Target, a glia maturation factor gamma-like protein from Porifera (possibly one domain of it): MAESNLKFCTLGPELKEKLKKFHMRKDKDRAAIVMKINKGKTTVIEDECDFDIADKQKGISIEEIVPELPDNDPRYLAYSYSYQHADGRVTYPLVFIYICPEGAHPEQAMLYAGSLKGIVNEAKFTKTYDLRDAEEMTTEWLNGKLGYK
Starting binder, an 87-residue minibinder: HRLREFLKYFISLLRIFFKNNGFDDEKIFEKIKKKLEEVSKKNTGDLETQFEKYLKVLRKNLNLDEKEFEELEDFLEAMFEFFKRRQ

Folding the sequences together gives this model.
Amino acid sequence: MAESNLKFCTLGPELKEKLKKFHMRKDKDRAAIVMKINKGKTTVIEDECDFDIADKQKGISIEEIVPELPDNDPRYLAYSYSYQHADGRVTYPLVFIYICPEGAHPEQAMLYAGSLKGIVNEAKFTKTYDLRDAEEMTTEWLNGKLGYK
Amino acid sequence: HRLREFLKYFISLLRIFFKNNGFDDEKIFEKIKKKLEEVSKKNTGDLETQFEKYLKVLRKNLNLDEKEFEELEDFLEAMFEFFKRRQ
Repeated sequence: MAESNLKFCTLGPELKEKLKKFHMRKDKDRAAIVMKINKGKTTVIEDECDFDIADKQKGISIEEIVPELPDNDPRYLAYSYSYQHADGRVTYPLVFIYICPEGAHPEQAMLYAGSLKGIVNEAKFTKTYDLRDAEEMTTEWLNGKLGYK
Repeated sequence: HRLREFLKYFISLLRIFFKNNGFDDEKIFEKIKKKLEEVSKKNTGDLETQFEKYLKVLRKNLNLDEKEFEELEDFLEAMFEFFKRRQ
């Protein structure tokens, strides 16, 4: 990847380190990192959440993330998913999701949209999706995006 | 309406770009802002045409190499496509 001399929004150093560890996970449970652009509009940082996880062996479901997302602000989400295929094989895709609710301030929404490609590249994700309505973010939706049954 | 709204957001994000890259020359920013406003007032086309004219203003007035401008263009195109889809 060619290195840019320009700065858009970049990953904060703590978040960058956390995402590096996220890529190297050997755990089979699902995990999530919610992220936001800071007030200064320079840096993507973690938005720490307390998830209510019903099945601790499987980890956090996509449906358990949705209540922790703000109603009127955009967020990025890194999600370590697991899916058991009909033949018994299990895959562990890493996905990056931009969630922008209808009520988000337009300038914020567009800043997140413009920054997305650079952040995804810096975070080294290859599966990127966006949503305009967090209520549509379901396991069924994600399976559809991934091409899973 | 949509053209004036888009120009407002384009200028706002350009300001953020200047801040994040240490472009402290207010004379250059104000020159570009005026040219964008002139392009917007002479509106004879659709939103896509206006966006392309805005990019031409930036290319002529920012001292960026081809790779740097392509990255700025990608940033602004992603914002533009999101603006279009939201409507």

The site centers on a target helix, with Pro106, Glu107, Ala109, Met110, Leu111, Ala113, Gly114 and Lys117 facing the binder. Around it lie the Ser4 to Phe8 segment, the Gly40 to Thr42 loop, the Pro101 to His105 loop, and a strand edge with Tyr98, Cys100, Asp130 and Leu131, next to Arg132. So there is a greasy middle (Met110, Leu111, Phe8, Leu6) with charged and polar groups around it.

The binder covers this with helix 1 and helix 4. At the start, Tyr9, Leu13, Ile16 and Phe17 on helix 1 and Leu72, Phe75, Met79, Phe82 and Phe83 on helix 4 supply the hydrophobic contact. Asp74 pairs with target Lys117, and Arg85 with target Asp130.

All structures and outcomes here are computed predictions; nothing has been measured at the bench.

Each trial is compared with the reference, meaning the best design so far. The starting binder is the first reference.

Trial 1: Leu64 to Glu

The mutation puts Glu in place of Leu64, in the loop before helix 4. It performs about the same as the reference in silico, so the reference stays. Leu64 only grazes target Leu6, and Glu64 has no lasting contact with the target. Elsewhere, binder Asn20 gains a hydrogen bond to the backbone of Phe8, while Ile16 loses Leu111. Probably little changes because Leu64 contributes little to begin with.

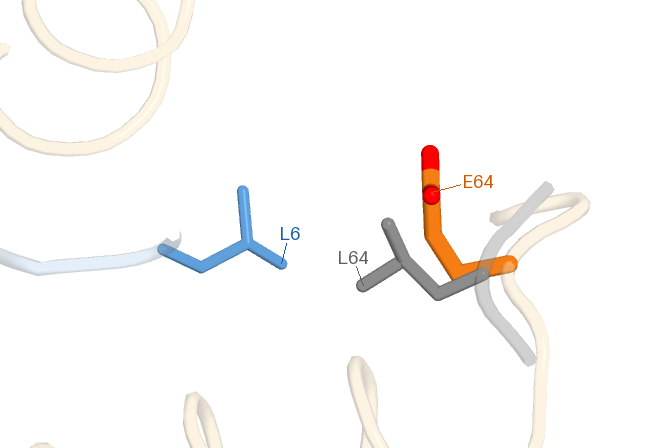
Leu64 to Glu near target Leu6, with the old side chain in gray, the new one in orange and the target in blue. These views use one predicted model apiece and draw its polar contacts as dashes; only those that persist from model to model count as bonds in the text.

Trial 2: Arg86 to Phe

Here Arg86, near the binder's C-terminus, becomes Phe. The calculation neither favors nor disfavors it, and the reference is unchanged. Arg86 makes only slight contact with target Arg132, whereas Phe86 lies against Pro106, Met110 and Arg132. Against that, the backbone of Arg85 loses its hydrogen bond to Arg132, and Asn20 loses Thr42. The new hydrophobic contact may simply be offset by these losses.

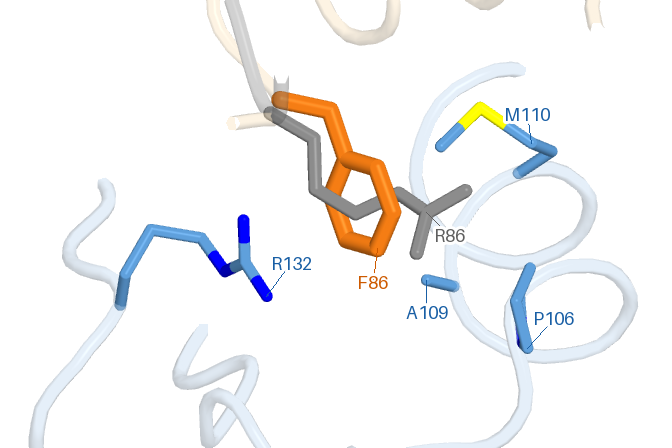
Arg86 to Phe, with target Pro106, Ala109, Met110 and Arg132.

Trial 3: Met79 to Ser

Met79, on helix 4 over the middle of the site, is replaced by Ser. The mutant outperforms the reference in silico and becomes the new reference. Met79 packs against target Met110. Ser79 still touches that residue and adds a hydrogen bond to its backbone, and binder Phe6 now reaches Met110 too. A likely reason is that the small hydroxyl side chain can bond to the target backbone, which a Met side chain is poorly suited to do.

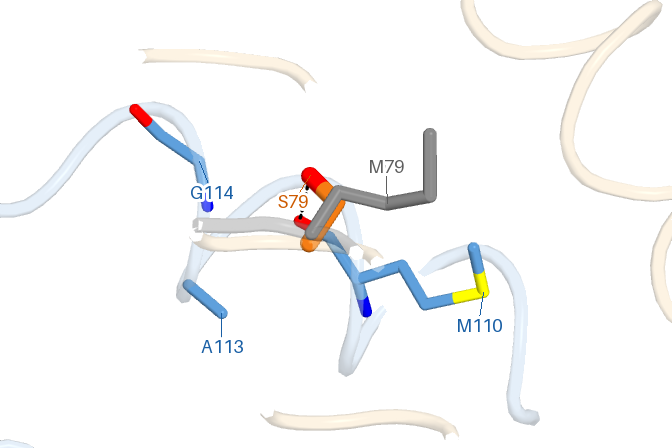
Met79 to Ser, with target Met110, Ala113 and Gly114.

Trial 4: Glu71 to Arg with Arg85 to Lys

Both mutations are on helix 4. Together they come out level with the reference, which is kept. Glu71 hydrogen-bonds to target Ser4 and packs on Ser4 and Phe8; Arg71 keeps only Phe8. Lys85 loses the salt bridge with Asp130, though its backbone still bonds to Arg132. Arg86 gains a hydrogen bond to the backbone of Cys100. That gain may help cover the losses, but the pair can't be separated here.

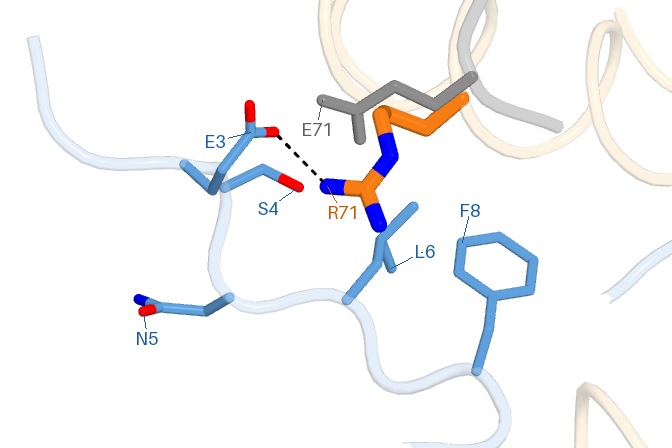
Glu71 to Arg, with target Glu3, Ser4, Asn5, Leu6 and Phe8.

Trial 5: Arg85 to Gln

Arg85, near the end of helix 4, changes to Gln. The result is a tie, and the reference carries on. Arg85 has a salt bridge with target Asp130 and a backbone hydrogen bond to Arg132. Gln85 has neither, but its side chain hydrogen-bonds to Arg132. Gln is neutral, so it gives up the attraction to Asp130 but also avoids placing a positive charge near Arg132, which may be why the two balance.

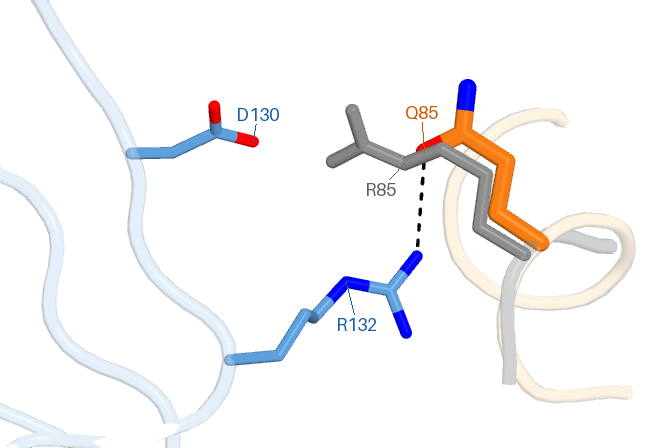
Arg85 to Gln, with target Asp130 and Arg132.

Trial 6: Arg85 to Met

The same position now receives Met. Again the prediction shows no real difference, and the reference stands. The salt bridge with Asp130 is gone, while the backbone hydrogen bond to Arg132 remains and the Met85 side chain packs on Arg132. This suggests that the Asp130 salt bridge, exposed at the rim, adds little to the predicted binding.

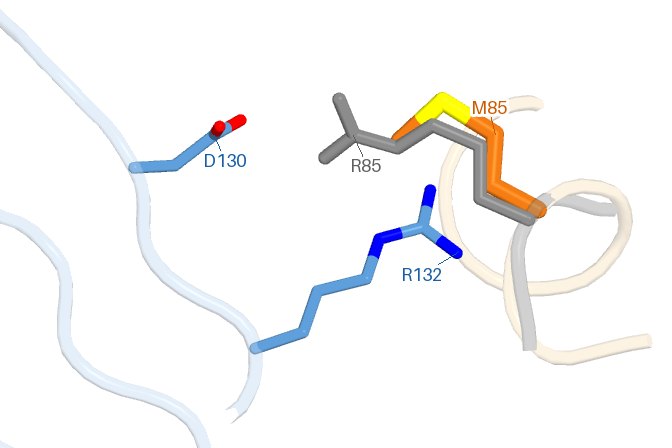
Arg85 to Met, with target Asp130 and Arg132.

Trial 7: Ser79 to Lys

Ser79, the residue introduced in trial 3, becomes Lys. The calculation strongly disfavors it, and the reference keeps Ser79. Ser79 bonds to the backbone of Met110 and packs on it; with Lys79, the model no longer places the binder on the target with any confidence. Met was tolerated here, so length alone is an unlikely culprit. Burying a positive charge beside Met110 is the likelier problem.

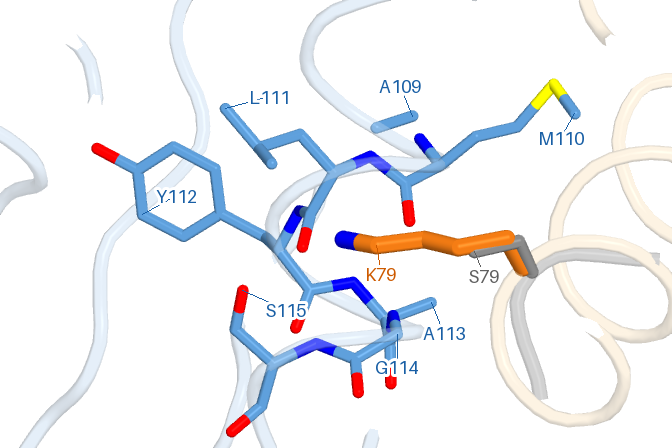
Ser79 to Lys, laid onto the earlier design's pose, with target residues Ala109 to Ser115.

Trial 8: Phe17 to Tyr with Leu72 to Lys

One mutation is on helix 1, the other on helix 4. The pair underperforms the reference by a wide margin in silico and is dropped. Tyr17 keeps the contacts of Phe17 with target Leu6 and Phe8. Leu72 packs on Phe8, but Lys72 instead bonds to the backbone of Ser4 and leans on Leu6. Swapping a greasy side chain for a charged one beside Phe8 is a plausible cause, though this trial alone can't assign the blame.

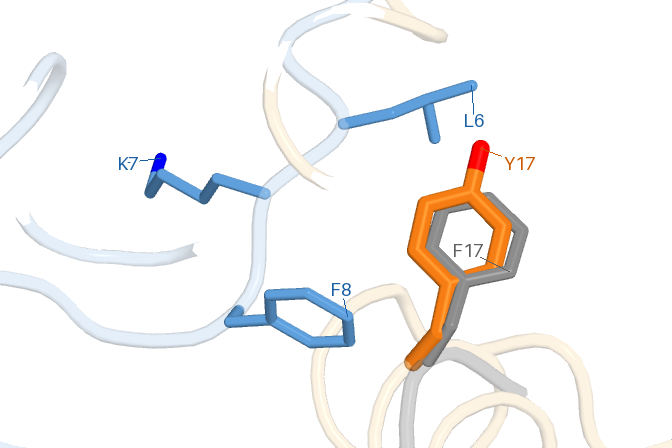
Phe17 to Tyr, with target Leu6, Lys7 and Phe8.

Trial 9: Glu71 to Ala

Glu71 on helix 4 is cut back to Ala. The design ranks level with the reference, which remains in place. Glu71 hydrogen-bonds to target Ser4 and packs on Ser4 and Phe8, while Ala71 retains only the Phe8 contact. The polar link to Ser4 therefore appears to be worth little in the prediction.

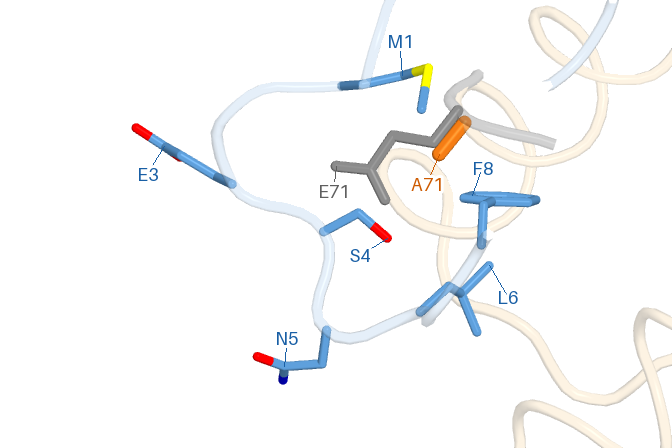
Glu71 to Ala, with target Met1, Glu3, Ser4, Asn5, Leu6 and Phe8.

Trial 10: Phe83 to Met

Phe83, on helix 4, gives way to Met. This one is disfavored by the calculation, and the reference is retained. Both side chains pack on target Met110, so the listed contacts don't explain the drop. The loss of the broad, rigid aromatic ring is a reasonable guess.

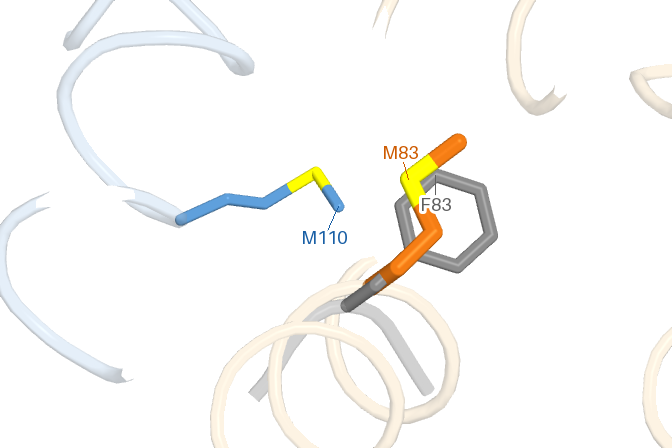
Phe83 to Met, with target Met110.

Trial 11: Ile16 to Met with Phe83 to Met

The previous mutation returns, joined by Ile16 to Met on helix 1. The double mutant falls far below the reference in silico and is set aside. Ile16 packs on target Lys41 and Leu111; Met16 keeps Lys41 but loses Leu111. Met83 alone did less harm, so Met16 probably adds some of its own, perhaps because its flexible chain fills the space beside Leu111 less well.

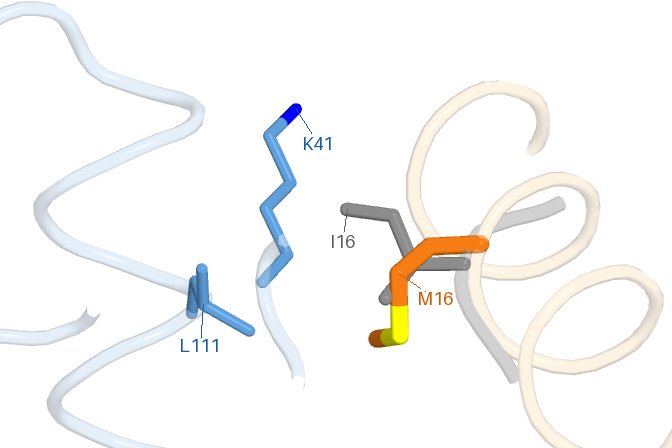
Ile16 to Met, with target Lys41 and Leu111.

Trial 12: Phe82 to Glu

Phe82, on helix 4 beside the strand edge, is exchanged for Glu. It is favored by the calculation and becomes the new reference. Phe82 packs on Tyr98, Cys100, Ala109 and Ala113. Glu82 still packs on Ala109 and Ala113, touches Met110, and forms a salt bridge with Arg132. Arg86 also gains a hydrogen bond to the backbone of Ala104. A negative charge close to Arg132 is the likeliest benefit.

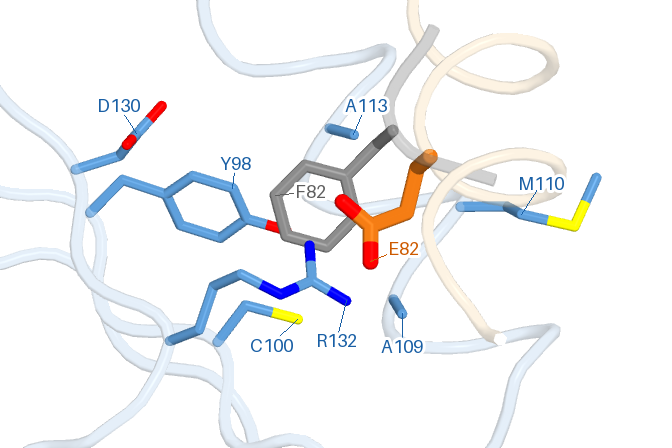
Phe82 to Glu, with target Tyr98, Cys100, Ala109, Met110, Ala113, Asp130 and Arg132.

Trial 13: Phe17 to Tyr

Phe17 on helix 1 becomes Tyr, this time alone. It matches the reference, which is left as it was. Tyr17 packs on target Leu6 and Phe8 just as Phe17 does, presumably because the aromatic ring is preserved. Since this mutation is harmless here, Lys72 becomes the main suspect in trial 8, although the reference has since changed.

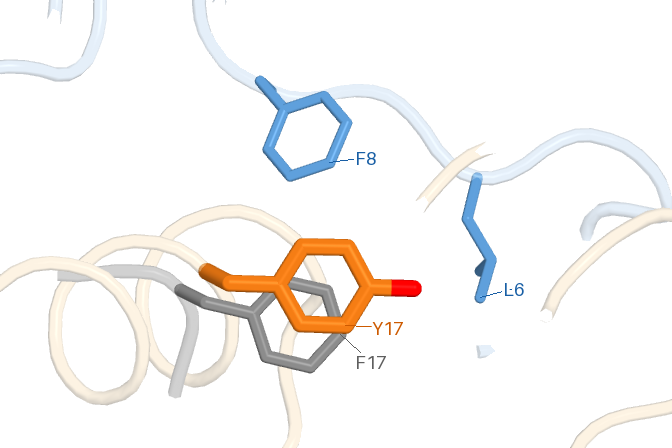
Phe17 to Tyr, with target Leu6 and Phe8.

Trial 14: Tyr9 to Asn with Phe75 to Met

Tyr9 on helix 1 and Phe75 on helix 4 change together. The pair outperforms the reference in silico and takes its place. Tyr9 packs on Pro106, Glu107 and Met110; Asn9 keeps Pro106 and Met110 and bonds to the backbone of Glu107. Phe75 packs on Phe8, Leu111, Gly114 and Ser115; Met75 keeps Phe8 and Gly114 and picks up Leu6 and Lys7. Ser79 also gains a bond to the backbone of Gly114. Either mutation, or both, could be responsible.

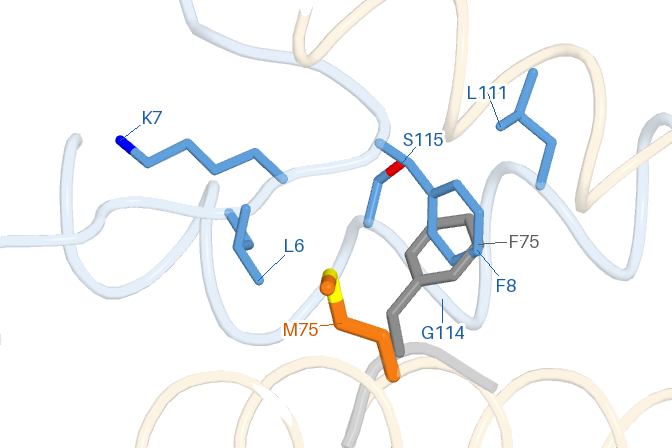
Phe75 to Met, with target Leu6, Lys7, Phe8, Leu111, Gly114 and Ser115.

Trial 15: Asn20 to Lys

Asn20, toward the end of helix 1, is mutated to Lys. The two designs are predicted to be equivalent, so the reference holds. Asn20 hydrogen-bonds to the backbone of Phe8 and Lys41. Lys20 bonds instead to Thr10 and to the backbone of Thr42. Meanwhile, Asp74 loses its salt bridge with Lys117. One set of polar contacts seems to be traded for another.

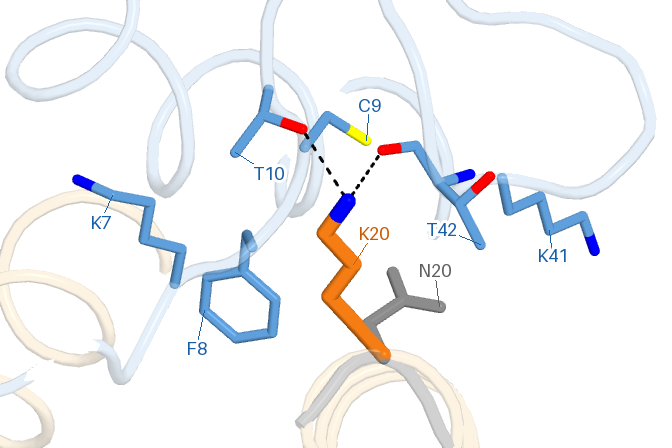
Asn20 to Lys, with target Lys7, Phe8, Cys9, Thr10, Lys41 and Thr42.

Trial 16: Phe17 to Tyr with Arg86 to Leu

Tyr17 is tried again, now with Leu at position 86. The combination is on a par with the reference, which continues. Arg86 hydrogen-bonds to the backbone of Glu102 and Ala104 and packs on Ala109. Leu86 gives up the bonds but packs on Glu102, Pro106 and Ala109. Hydrophobic contact appears to stand in for the polar contact here.

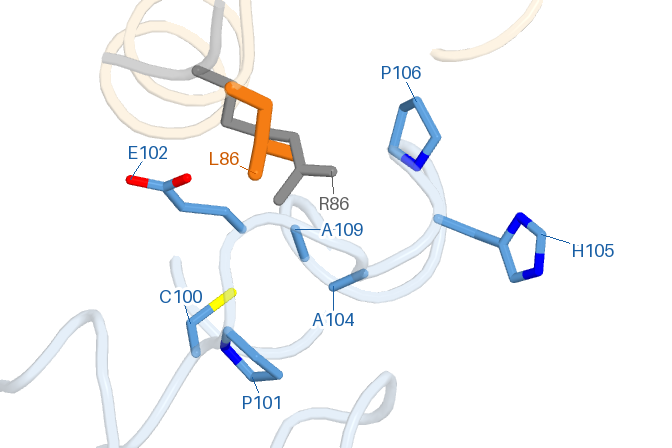
Arg86 to Leu, with target Cys100, Pro101, Glu102, Ala104, His105, Pro106 and Ala109.

Trial 17: Lys67 to Arg with Arg85 to Ile

Both mutations are on helix 4. The calculation sees no meaningful change, and the reference is kept. Lys67 has no lasting contact, and Arg67 just grazes Glu3 and Ser4. Ile85 loses the salt bridge with Asp130 and the backbone bond to Arg132, but still packs on Arg132. Glu82 now pairs with Arg132, which may offset part of the loss.

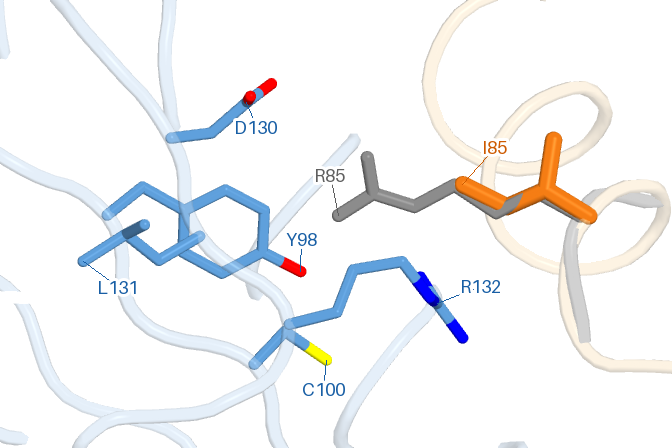
Arg85 to Ile, with target Tyr98, Cys100, Asp130, Leu131 and Arg132.

Trial 18: Ser12 to Lys

Ser12, on helix 1, is changed to Lys. It scores neither a gain nor a loss, and the reference stays put. Ser12 hydrogen-bonds to target Glu107 and packs on it. Lys12 keeps the packing but loses the hydrogen bond, and no salt bridge appears despite the opposite charges. The contact at this position seems to matter little.

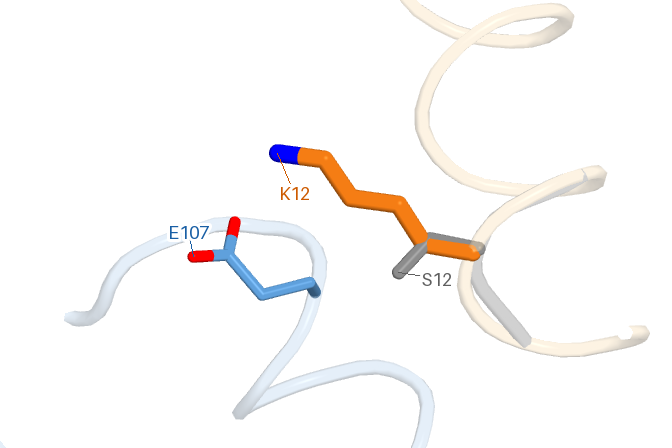
Ser12 to Lys, with target Glu107.

Trial 19: Asp74 to Glu

Asp74, on helix 4, is lengthened to Glu. The outcome is a draw, and the reference is not replaced. Both side chains form a salt bridge with target Lys117, and Glu74 packs on it as well. With the negative charge preserved, similar behavior is unsurprising.

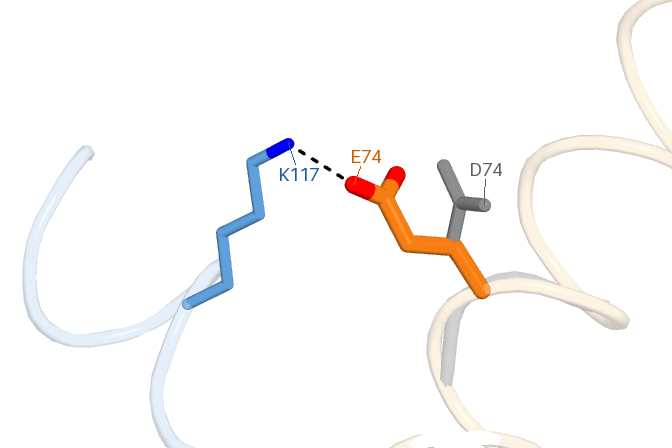
Asp74 to Glu, with target Lys117.

The overall best is the design from trial 14, carrying Tyr9 to Asn, Phe75 to Met, Met79 to Ser and Phe82 to Glu. It is predicted to be far better than the starting binder, with a confidently modelled interface.

Final design: HRLREFLKNFISLLRIFFKNNGFDDEKIFEKIKKKLEEVSKKNTGDLETQFEKYLKVLRKNLNLDEKEFEELEDMLEASFEEFKRRQ

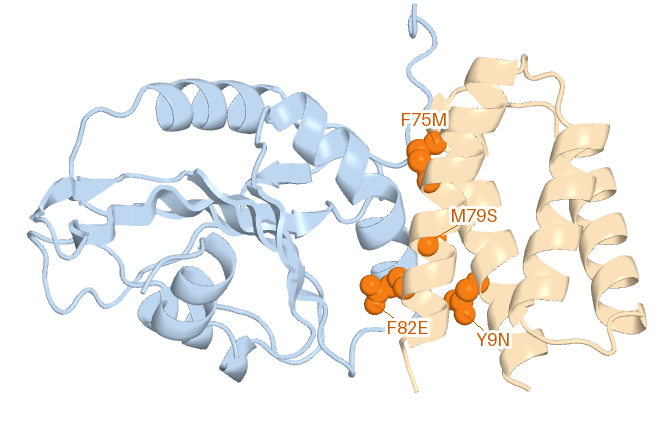
The whole final complex, with the target in pale blue, the binder in pale orange and the side chains that differ from the start as orange spheres.

What this target wants from a binder

The predictions favor a firm hydrophobic core with polar side chains placed next to it. Keep Phe83 on Met110, since Met is worse there. Keep Ile16 against Lys41 and Leu111, and Leu72 on Phe8; the evidence for these two comes from paired mutations, so it is less certain. Position 17 needs an aromatic ring against Leu6 and Phe8, and Phe or Tyr will do.

Position 79 wants a small polar side chain that can bond to the backbone of the target helix. Ser beats Met, and Lys should be avoided. Position 82 prefers Glu to Phe, probably because of nearby Arg132, though in the final model Glu82 hydrogen-bonds to Tyr98 instead. Asn9 and Met75 are favored as a pair, with their separate shares unknown.

The rim is forgiving. Position 85 accepts Arg, Gln or Met, and also Lys or Ile in paired tests. Positions 12, 20, 64, 71 and 86 tolerate changes of character, and position 74 works with either acid facing Lys117. New contacts at the rim rarely improve the prediction, so design effort is better spent on the center, above all on keeping Lys out of it.